# Antibody Fv variants against a bacterial DUF1722 domain-containing protein

Target, a DUF1722 domain-containing protein: MNDNKKISQKLWAQNKYLVLSKSQKIYKDIRALLKKEDIAPDEVQLLIDQAIKLEENPKEVINSLQHIWGYFKNCAEKNAKEKFLNMIELYKYGKINKKEILIYLLTLLKKYPNKYLEDSNIFKEEEN

Starting Fv, numbered sequentially along each chain: VH: QVQLQQPGAELVKPGASVKLSCKASGYTFTDYYMHWVKQRPGHGLEWIGEINPRSGNTNYNEKIQKKATLTADKSSSTAFMQLSSLTSEDSAVYYCARAYAHIVLDVWGAGTTVTVSS VL: DILLTQSPAILSVSPGERVSFSCRASQSVLPLLHWYQQRTNGSPRLLIKYATTSMSGIPSRFSGSGSGTDFTLSINSVESEDIANYYCQQTFDFPYTFGSGTKLEIK

Co-folded model of the target and the binder:
């Protein structure tokens, strides 16, 4: 794997769930881009930046958060799933913000560490 | 206006049970977990447990002697805590509190003072 | 259990002074630490959620700071209505726990 492809794949790994939370279309465009042999990291960064500028879309947010939940569904305690699903429902109706669900997922990540998620930029705003 | 109404006082004999009520108004009862908190005179606050009023599922403080059973009635928007086998150590103020995002106790009842006396 | 240690037990200050309340957790609870005020004969009142976020309607003289294990509630100019007990609470992991409290007294 050349340096450009290695850098591009790391950049993607760090931003996959953030991009998915914004646009499934841009998510797919980046995956297609990463299949090319001659990939430049700045092409990947450009698409990530486009996704970041998009307005929040609850459907896209929920889809991304559910993918992240998948890392915990087999290790989390019985009540964790109920809390997550209830928070998703409240988010759908504007009763809580995306921030509250990400904070909850961070508590699970602290309890059940996962390096891939720890490096994911979707959590970075909530750590401050 | 969001409110949690609790009776002010309950006088009970040792060994008896009491069922404390917490009537919610001004919000959708099933959207928020309800927590219960104990405060003994001269002591701080102790978390008893929580209930999801939608499902009836509960989590209790497993590090204290189990005294409480939490229930919720959706039709009356009322949460209940039954305390059993009461002793003088159960004499306390018991609060219900609504939980924003399940974990932030943003609205509290005025508390029910339970007095256990022989 | 996550132990929350609040210090000091009693703060006695004059009106207009700046005060700080300390809460130390036995392990990281970031950012799930909340501050409550309880006046004599009153129920607890949420002041600060998530360590630093002030609730609507809370006077601007109250602020929260810290992360991980060390947290601070501050009042930049104490008023007589601030006479109360102050509690921190963690909701990171079961059982949720409160600190032992700090009593604020006004000279």
């Amino acid at each position: 794997m050349n340096d450009n492809k290695k850098i591009s794949q790391k950049l993607w790994a760090q931003n996959k769930y953030l991009v998915l939370s914004k646009s499934q279309k841009i998510y797919k465009d980046i995956r297609a881009l990463l299949k090319k042999e001659d990939i430049a990291p700045d092409e990947v960064q450009l698409l990530i930046d486009q996704a970041i500028k998009l307005e929040e879309n609850p459907k896209e947010v929920i889809n991304s958060l559910q993918h992240i939940w998948g890392y915990f569904k087999n290790c989390a305690e019985k009540n964790a799933k109920e809390k997550f699903l209830n928070m998703i429902e409240l988010y759908k109706y504007g009763k809580i913000n995306k921030k509250e669900i990400l904070i909850y997922l961070l508590t699970l990540l602290k309890k059940y560490p996962n390096k891939y998620l720890e490096d994911s930029n979707i959590f970075k705003e909530e750590e401050n | 206006q969001v409110q949690l109404q609790q009776p002010g006082a309950e006088l009970v004999k040792p060994g008896a049970s009491v069922k404390l009520s917490c009537k919610a108004s001004g919000y959708t009862f099933t959207d928020y977990y309800m927590h219960w908190v104990k405060q003994r005179p001269g002591h701080g606050l102790e978390w008893i447990g929580e209930i999801n009023p939608r499902s009836g599922n509960t989590n209790y403080n497993e590090k204290i002697q189990k005294k409480a059973t939490l229930t919720a009635d959706k039709s009356s928007s009322t949460a209940f805590m039954q305390l059993s086998s009461l002793t003088s150590e159960d004499s306390a103020v018991y609060y219900c509190a609504r939980a924003y995002a399940h974990i932030v106790l943003d609205v509290w009842g005025a508390g029910t003072t339970v007095t256990v006396s022989s | 259990d996550i132990l929350l240690t609040q210090s000091p037990a009693i703060l006695s200050v004059s009106p207009g002074e700046r005060v700080s309340f300390s809460c130390r957790a036995s392990q990281s609870v970031l950012p799930l630490l909340h501050w409550y005020q309880q006046r004599t004969n009153g129920s607890p009142r949420l002041l600060i959620k998530y360590a630093t976020t002030s609730m609507s309607g809370i006077p601007s003289r109250f602020s929260g700071s810290g992360s991980g294990t060390d947290f601070t509630l501050s009042i930049n100019s104490v008023e007589s209505e601030d006479i109360a007990n102050y509690y921190c609470q963690q909701t990171f992991d079961f059982p949720y726990t409160f600190g032992s409290g700090t009593k604020l007294e006004i000279k």

All structures and outcomes here come from computed predictions, and no affinity has been measured.

## Around the target's lysines

The first variant puts tyrosine in place of heavy-chain Thr28 and Asp31, and histidine in place of light-chain Asp93. Thr28 grazes target Lys95, Asp31 rests on target Leu90 and forms a salt bridge with Lys95, and Asp93 pairs with target Lys111. The predicted effect is strongly negative, so the starting design remains the parent sequence for further mutations. No reliable binding pose emerges. Losing the salt bridges is a plausible cause, though the added bulk may also matter.

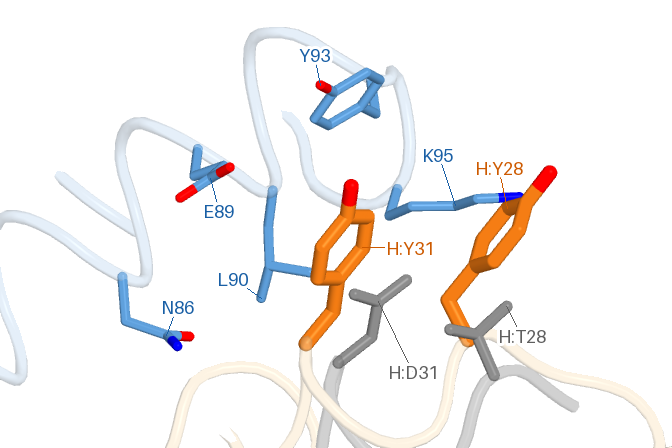
Tyrosines in place of heavy-chain Thr28 and Asp31 near target Leu90 and Lys95, with old side chains gray, new ones orange and target residues blue. Dashes in these pictures mark polar contacts in a single prediction; the description keeps to bonds found in a majority of the models.

Arginine in place of light-chain Tyr96 changes a CDR-L3 residue that hydrogen-bonds to target Lys83. This mutation is predicted to diminish binding sharply and is dropped. The model cannot place the antibody with confidence, probably because the tyrosine's ring and hydroxyl are gone and a positive charge now faces the lysine.

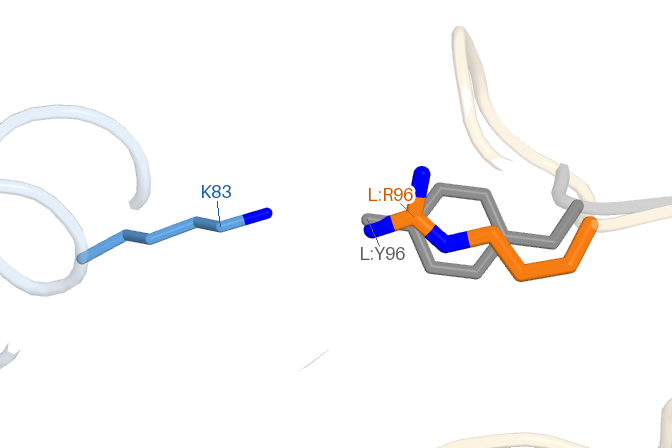
Arginine in place of light-chain Tyr96, beside target Lys83.

The next variant has serine in place of heavy-chain Asn57, arginine in place of heavy-chain His102 and lysine in place of light-chain Phe92. On the target, Asn57 hydrogen-bonds to Glu82, His102 lies against Lys83, Asn86 and Met87, and Phe92 covers Thr107 and Lys110. The variant scores far below the parent sequence and is discarded. Its pose is uncertain, but both new positive charges would lie near target lysines, which suggests repulsion.

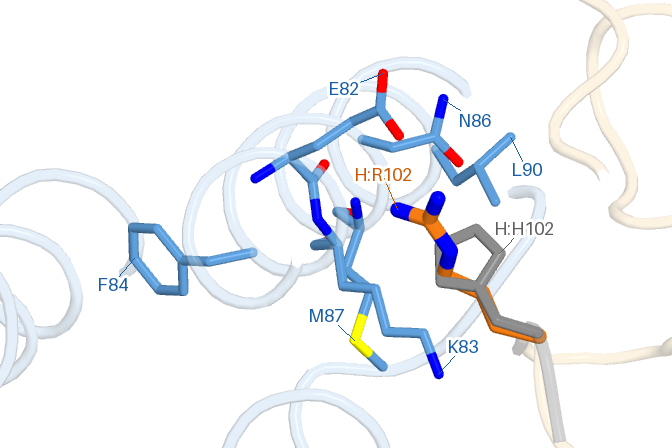
Arginine in place of heavy-chain His102, overlaid on the parent pose near target Lys83, Asn86 and Met87.

Tyrosine in place of light-chain Phe94 adds a hydroxyl to a ring that only brushes target Lys83. The predicted effect is positive, and the mutation enters the parent sequence. Tyr94 hydrogen-bonds to Lys83, while heavy-chain His102 stops packing against target Asn86. The likely benefit is an extra polar partner for the lysine with little change in shape.

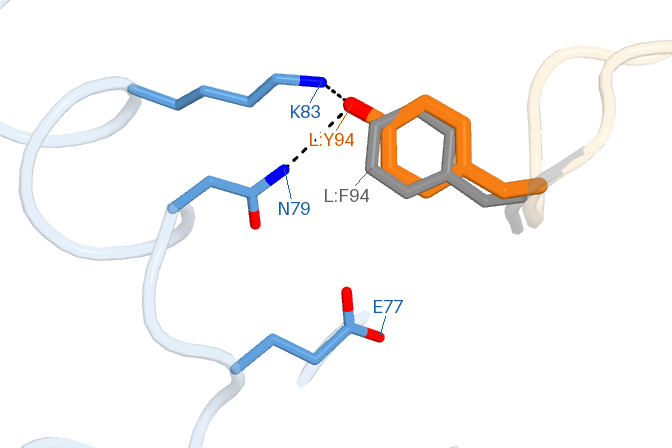
Tyrosine in place of light-chain Phe94, with target Glu77, Asn79 and Lys83.

Another variant carries aspartate in place of heavy-chain His102, phenylalanine in place of heavy-chain Ile103 and valine in place of light-chain Met55. His102 touches target Lys83 and Met87, whereas the other two have no lasting target contact. The combination is predicted to boost binding, and all three mutations are carried forward.

Asp102 forms a salt bridge with target Lys83, as heavy-chain Glu50 loses its own. Phe103 nestles against target Met87, Glu100, Ile103 and Tyr104, and Val55 makes no steady contact. Heavy-chain Arg54 gains a hydrogen bond to target Asn86, and light-chain Tyr50 takes over from heavy-chain Tyr100 in bonding to target Glu100. Charge pairing and fuller hydrophobic packing in CDR-H3 could both contribute, but their effects are not separated.

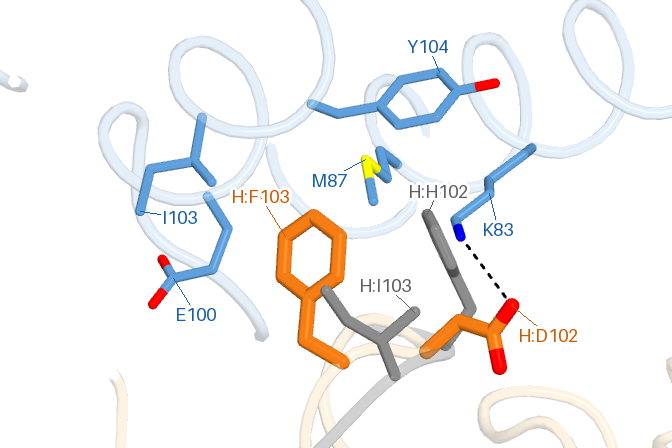
Aspartate and phenylalanine in place of heavy-chain His102 and Ile103, with target Lys83, Met87, Ile103 and Tyr104.

## The patch at target Ile103 and its polar surroundings

Aspartate in place of heavy-chain Asn57 comes with phenylalanine in place of light-chain Leu32 and leucine in place of light-chain Thr53. These positions respectively hydrogen-bond to target Glu82, lean on target Ile103 and skim target Lys99. By the model, this variant is much less likely to bind, and the parent sequence stands. No dependable pose is found. Asp57 may repel Glu82, and a ring may crowd the space that Leu32 fills.

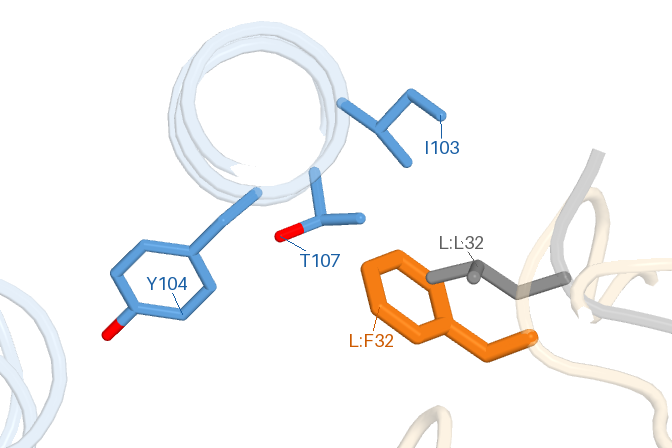
Phenylalanine in place of light-chain Leu32, near target Ile103, Tyr104 and Thr107.

The following variant puts aspartate in place of both heavy-chain Asn59 and light-chain Tyr96, and glycine in place of heavy-chain Phe103. Asn59 and Tyr96 hydrogen-bond to target Asn79 and Lys83, respectively, and Phe103 fills the patch beside target Met87. The predicted effect is heavily negative, and nothing is kept. The complex is too uncertain to show new contacts. Removing two aromatic rings may leave gaps that an acid near Lys83 cannot offset.

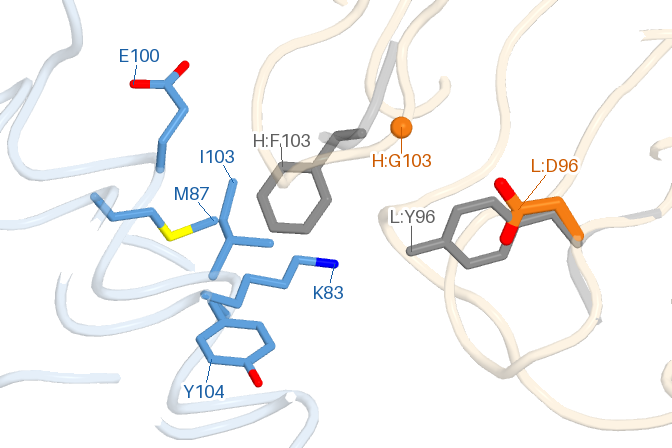
Glycine in place of heavy-chain Phe103 and aspartate in place of light-chain Tyr96, overlaid on the parent pose with target Lys83, Met87 and Tyr104.

Serine in place of heavy-chain Arg54 is tested with lysine in place of both heavy-chain Phe103 and light-chain Tyr50. Arg54 bonds to target Asn86, and both rings lie against target Glu100, to which Tyr50 also hydrogen-bonds. Predicted binding is greatly diminished, leaving the parent sequence unchanged. The model settles on no clear pose. Although lysines could pair with Glu100, they probably substitute poorly for the rings' broad packing surfaces.

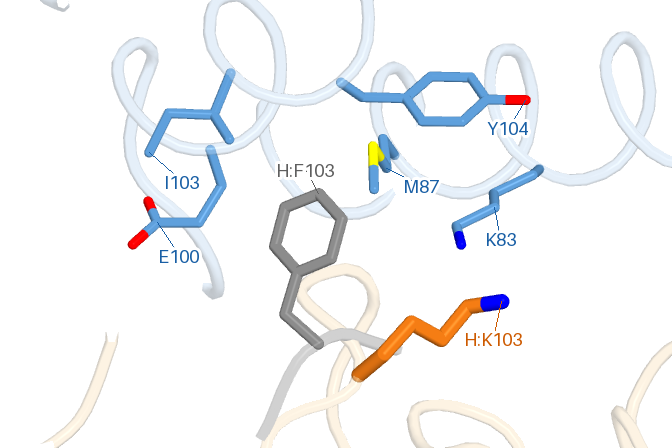
Lysine in place of heavy-chain Phe103, overlaid on the parent pose near target Met87, Glu100 and Tyr104.

A further variant has histidine in place of heavy-chain Arg54, asparagine in place of heavy-chain Tyr100 and tyrosine in place of light-chain Leu32. On the target, Arg54 reaches Asn86, Tyr100 rests on Ile96 and Glu100, and Leu32 meets Ile103. It scores far below the parent sequence and is set aside. Without a trustworthy pose, the cause remains open: lost tyrosine packing, a lost hydrogen bond or, again, too large a residue at light-chain position 32.

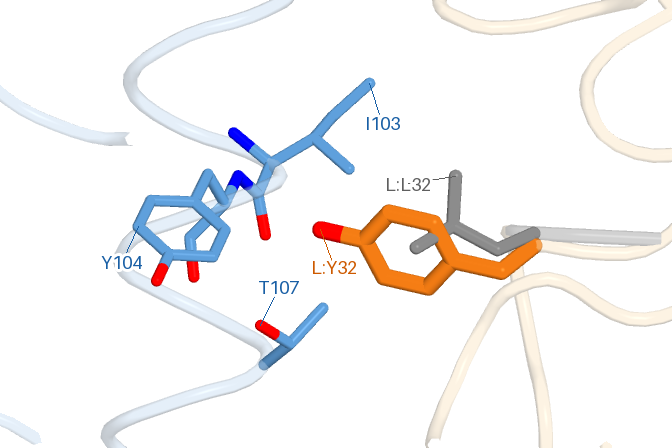
Tyrosine in place of light-chain Leu32, overlaid on the parent pose beside target Ile103, Tyr104 and Thr107.

## The outer contacts of both chains

Phenylalanine in place of heavy-chain Ser55 is combined with methionine in place of light-chain Pro31 and glutamine in place of light-chain Thr53. Ser55 hydrogen-bonds to target Glu82, Pro31 touches target Ile103, and Thr53 just reaches target Lys99. By the model, the variant is more likely to bind, and it becomes the parent sequence.

Met31 keeps the Ile103 contact and extends to target Glu126 and Glu127, while Gln53 hydrogen-bonds to Lys99. Light-chain Leu30 now packs against target Leu106 and Thr107, and heavy-chain Tyr100 regains its bond to target Glu100. Phe55 only grazes target Asn86, and neither it nor heavy-chain Asn52 now bonds to Glu82. The wider light-chain footprint appears to outweigh these losses, though no single mutation can be credited.

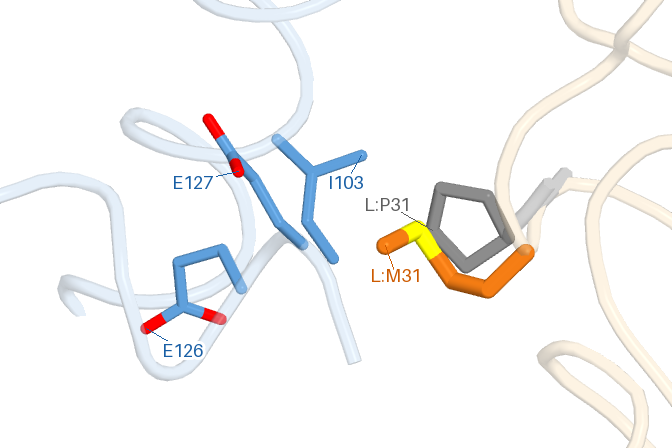
Methionine in place of light-chain Pro31, with target Ile103, Glu126 and Glu127.

The next combination is arginine in place of heavy-chain Thr28, leucine in place of heavy-chain Phe103 and tryptophan in place of light-chain Phe92. Thr28 lies at the edge of target Lys95, Phe103 occupies the patch at target Met87, and Phe92 covers target Thr107 and Lys110. These mutations are predicted to diminish binding severely and are not retained. The antibody's placement is unresolved. Arginine may repel Lys95, and the smaller leucine and larger tryptophan may fit less well than phenylalanine.

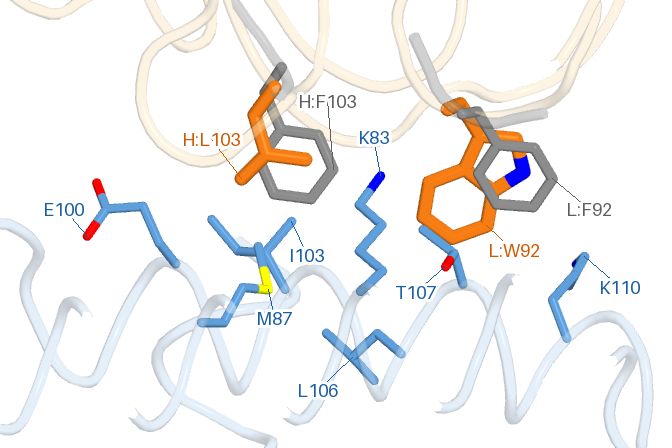
Leucine in place of heavy-chain Phe103 and tryptophan in place of light-chain Phe92, with target Met87, Ile103, Thr107 and Lys110.

Asparagine in place of light-chain Asp93 neutralizes a residue that packs against target Lys111 and forms a salt bridge with it. The predicted effect is negative, so aspartate stays. Asn93 still touches Lys111, but a hydrogen bond replaces the ion pair. Because the two side chains are nearly the same shape, the charge itself probably matters.

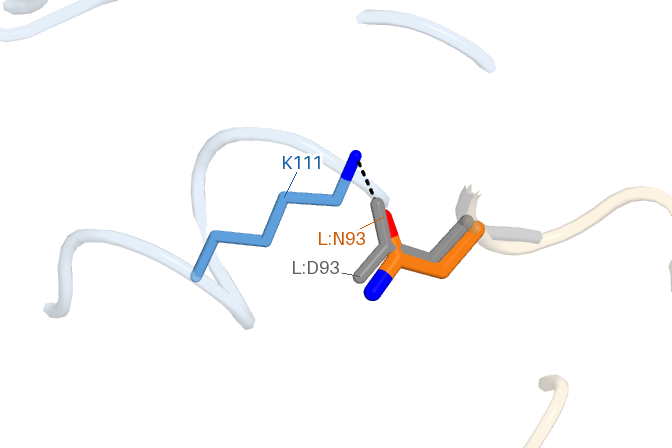
Asparagine in place of light-chain Asp93, beside target Lys111.

Serine in place of heavy-chain Arg54, aspartate in place of heavy-chain Asn59 and asparagine in place of light-chain Tyr96 alter the hydrogen-bond partners of target Asn86, Asn79 and Lys83, respectively. The model rates this variant far less likely to bind, and it is dropped. No convincing pose remains. The shorter residues at positions 54 and 96 may fail to reach the target, although the new charge at 59 could also contribute.

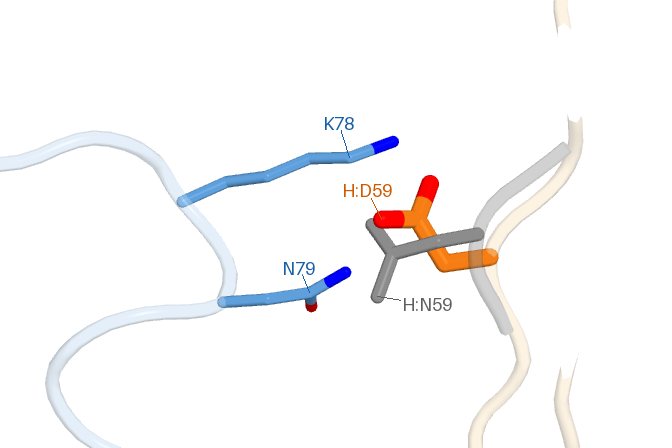
Aspartate in place of heavy-chain Asn59, overlaid on the parent pose near target Lys78 and Asn79.

Asparagine in place of both heavy-chain Asp31 and Thr58 accompanies glutamine in place of light-chain Met31. Asp31 contacts target Leu90 and pairs with Lys95, Thr58 has no stable target contact, and Met31 spans target Ile103, Glu126 and Glu127. The variant scores below the parent sequence, which is retained.

Asn31 keeps Leu90 and gains a backbone hydrogen bond with target Asn86, but loses the salt bridge. Asn58 stays out of steady contact, Gln31 keeps only Ile103, and light-chain Leu30 releases target Thr107 and Lys110. The missing ion pair and reduced CDR-L1 packing are both plausible causes.

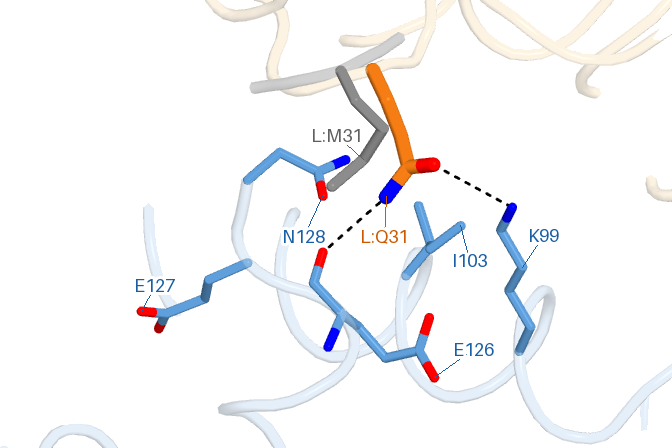
Glutamine in place of light-chain Met31, with target Ile103, Glu126 and Glu127.

## The whole interface

The best design carries heavy-chain Phe55, Asp102 and Phe103 with light-chain Met31, Gln53, Val55 and Tyr94. It scores far above the starting Fv and has a confidently predicted interface.

Final sequence: VH: QVQLQQPGAELVKPGASVKLSCKASGYTFTDYYMHWVKQRPGHGLEWIGEINPRFGNTNYNEKIQKKATLTADKSSSTAFMQLSSLTSEDSAVYYCARAYADFVLDVWGAGTTVTVSS VL: DILLTQSPAILSVSPGERVSFSCRASQSVLMLLHWYQQRTNGSPRLLIKYATQSVSGIPSRFSGSGSGTDFTLSINSVESEDIANYYCQQTFDYPYTFGSGTKLEIK

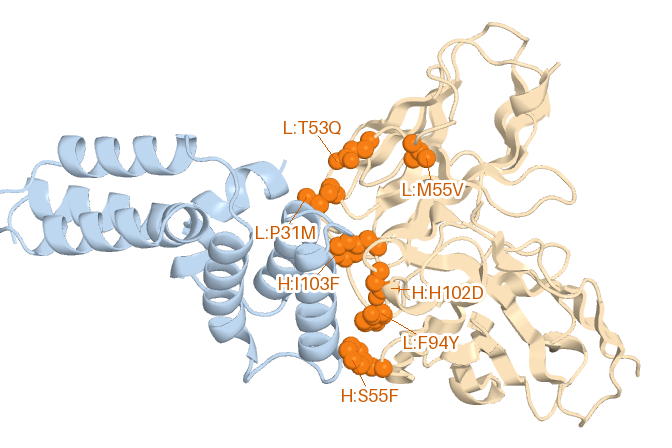
The final complex, with the target pale blue, the antibody pale orange and side chains that differ from the start as orange spheres.

The predictions favor acids facing the target's lysines: heavy-chain Asp31 at Lys95, heavy-chain Asp102 at Lys83 and light-chain Asp93 at Lys111. They also favor tyrosines at light-chain positions 94 and 96, near Lys83, although the Tyr94 hydrogen bond is not among the final model's main contacts. Single mutations support positions 93, 94 and 96, while the other preferences are inferred from combined changes and modelled contacts.

The surface running from target Met87 through Ile103 to Thr107 suits well-fitted hydrophobic side chains, namely heavy-chain Phe103 and light-chain Leu30, Met31, Leu32 and Phe92. Heavy-chain Tyr100 and light-chain Tyr50 combine packing with hydrogen bonds to target Glu100. Heavy-chain Arg54, heavy-chain Asn59 and light-chain Gln53 supply polar partners for target Asn86, Asn79 and Lys99, respectively.

The predictions argue against adding positive charge near the target's lysines, neutralizing the paired aspartates, replacing the contacting aromatic rings or enlarging light-chain Leu32 to an aromatic residue.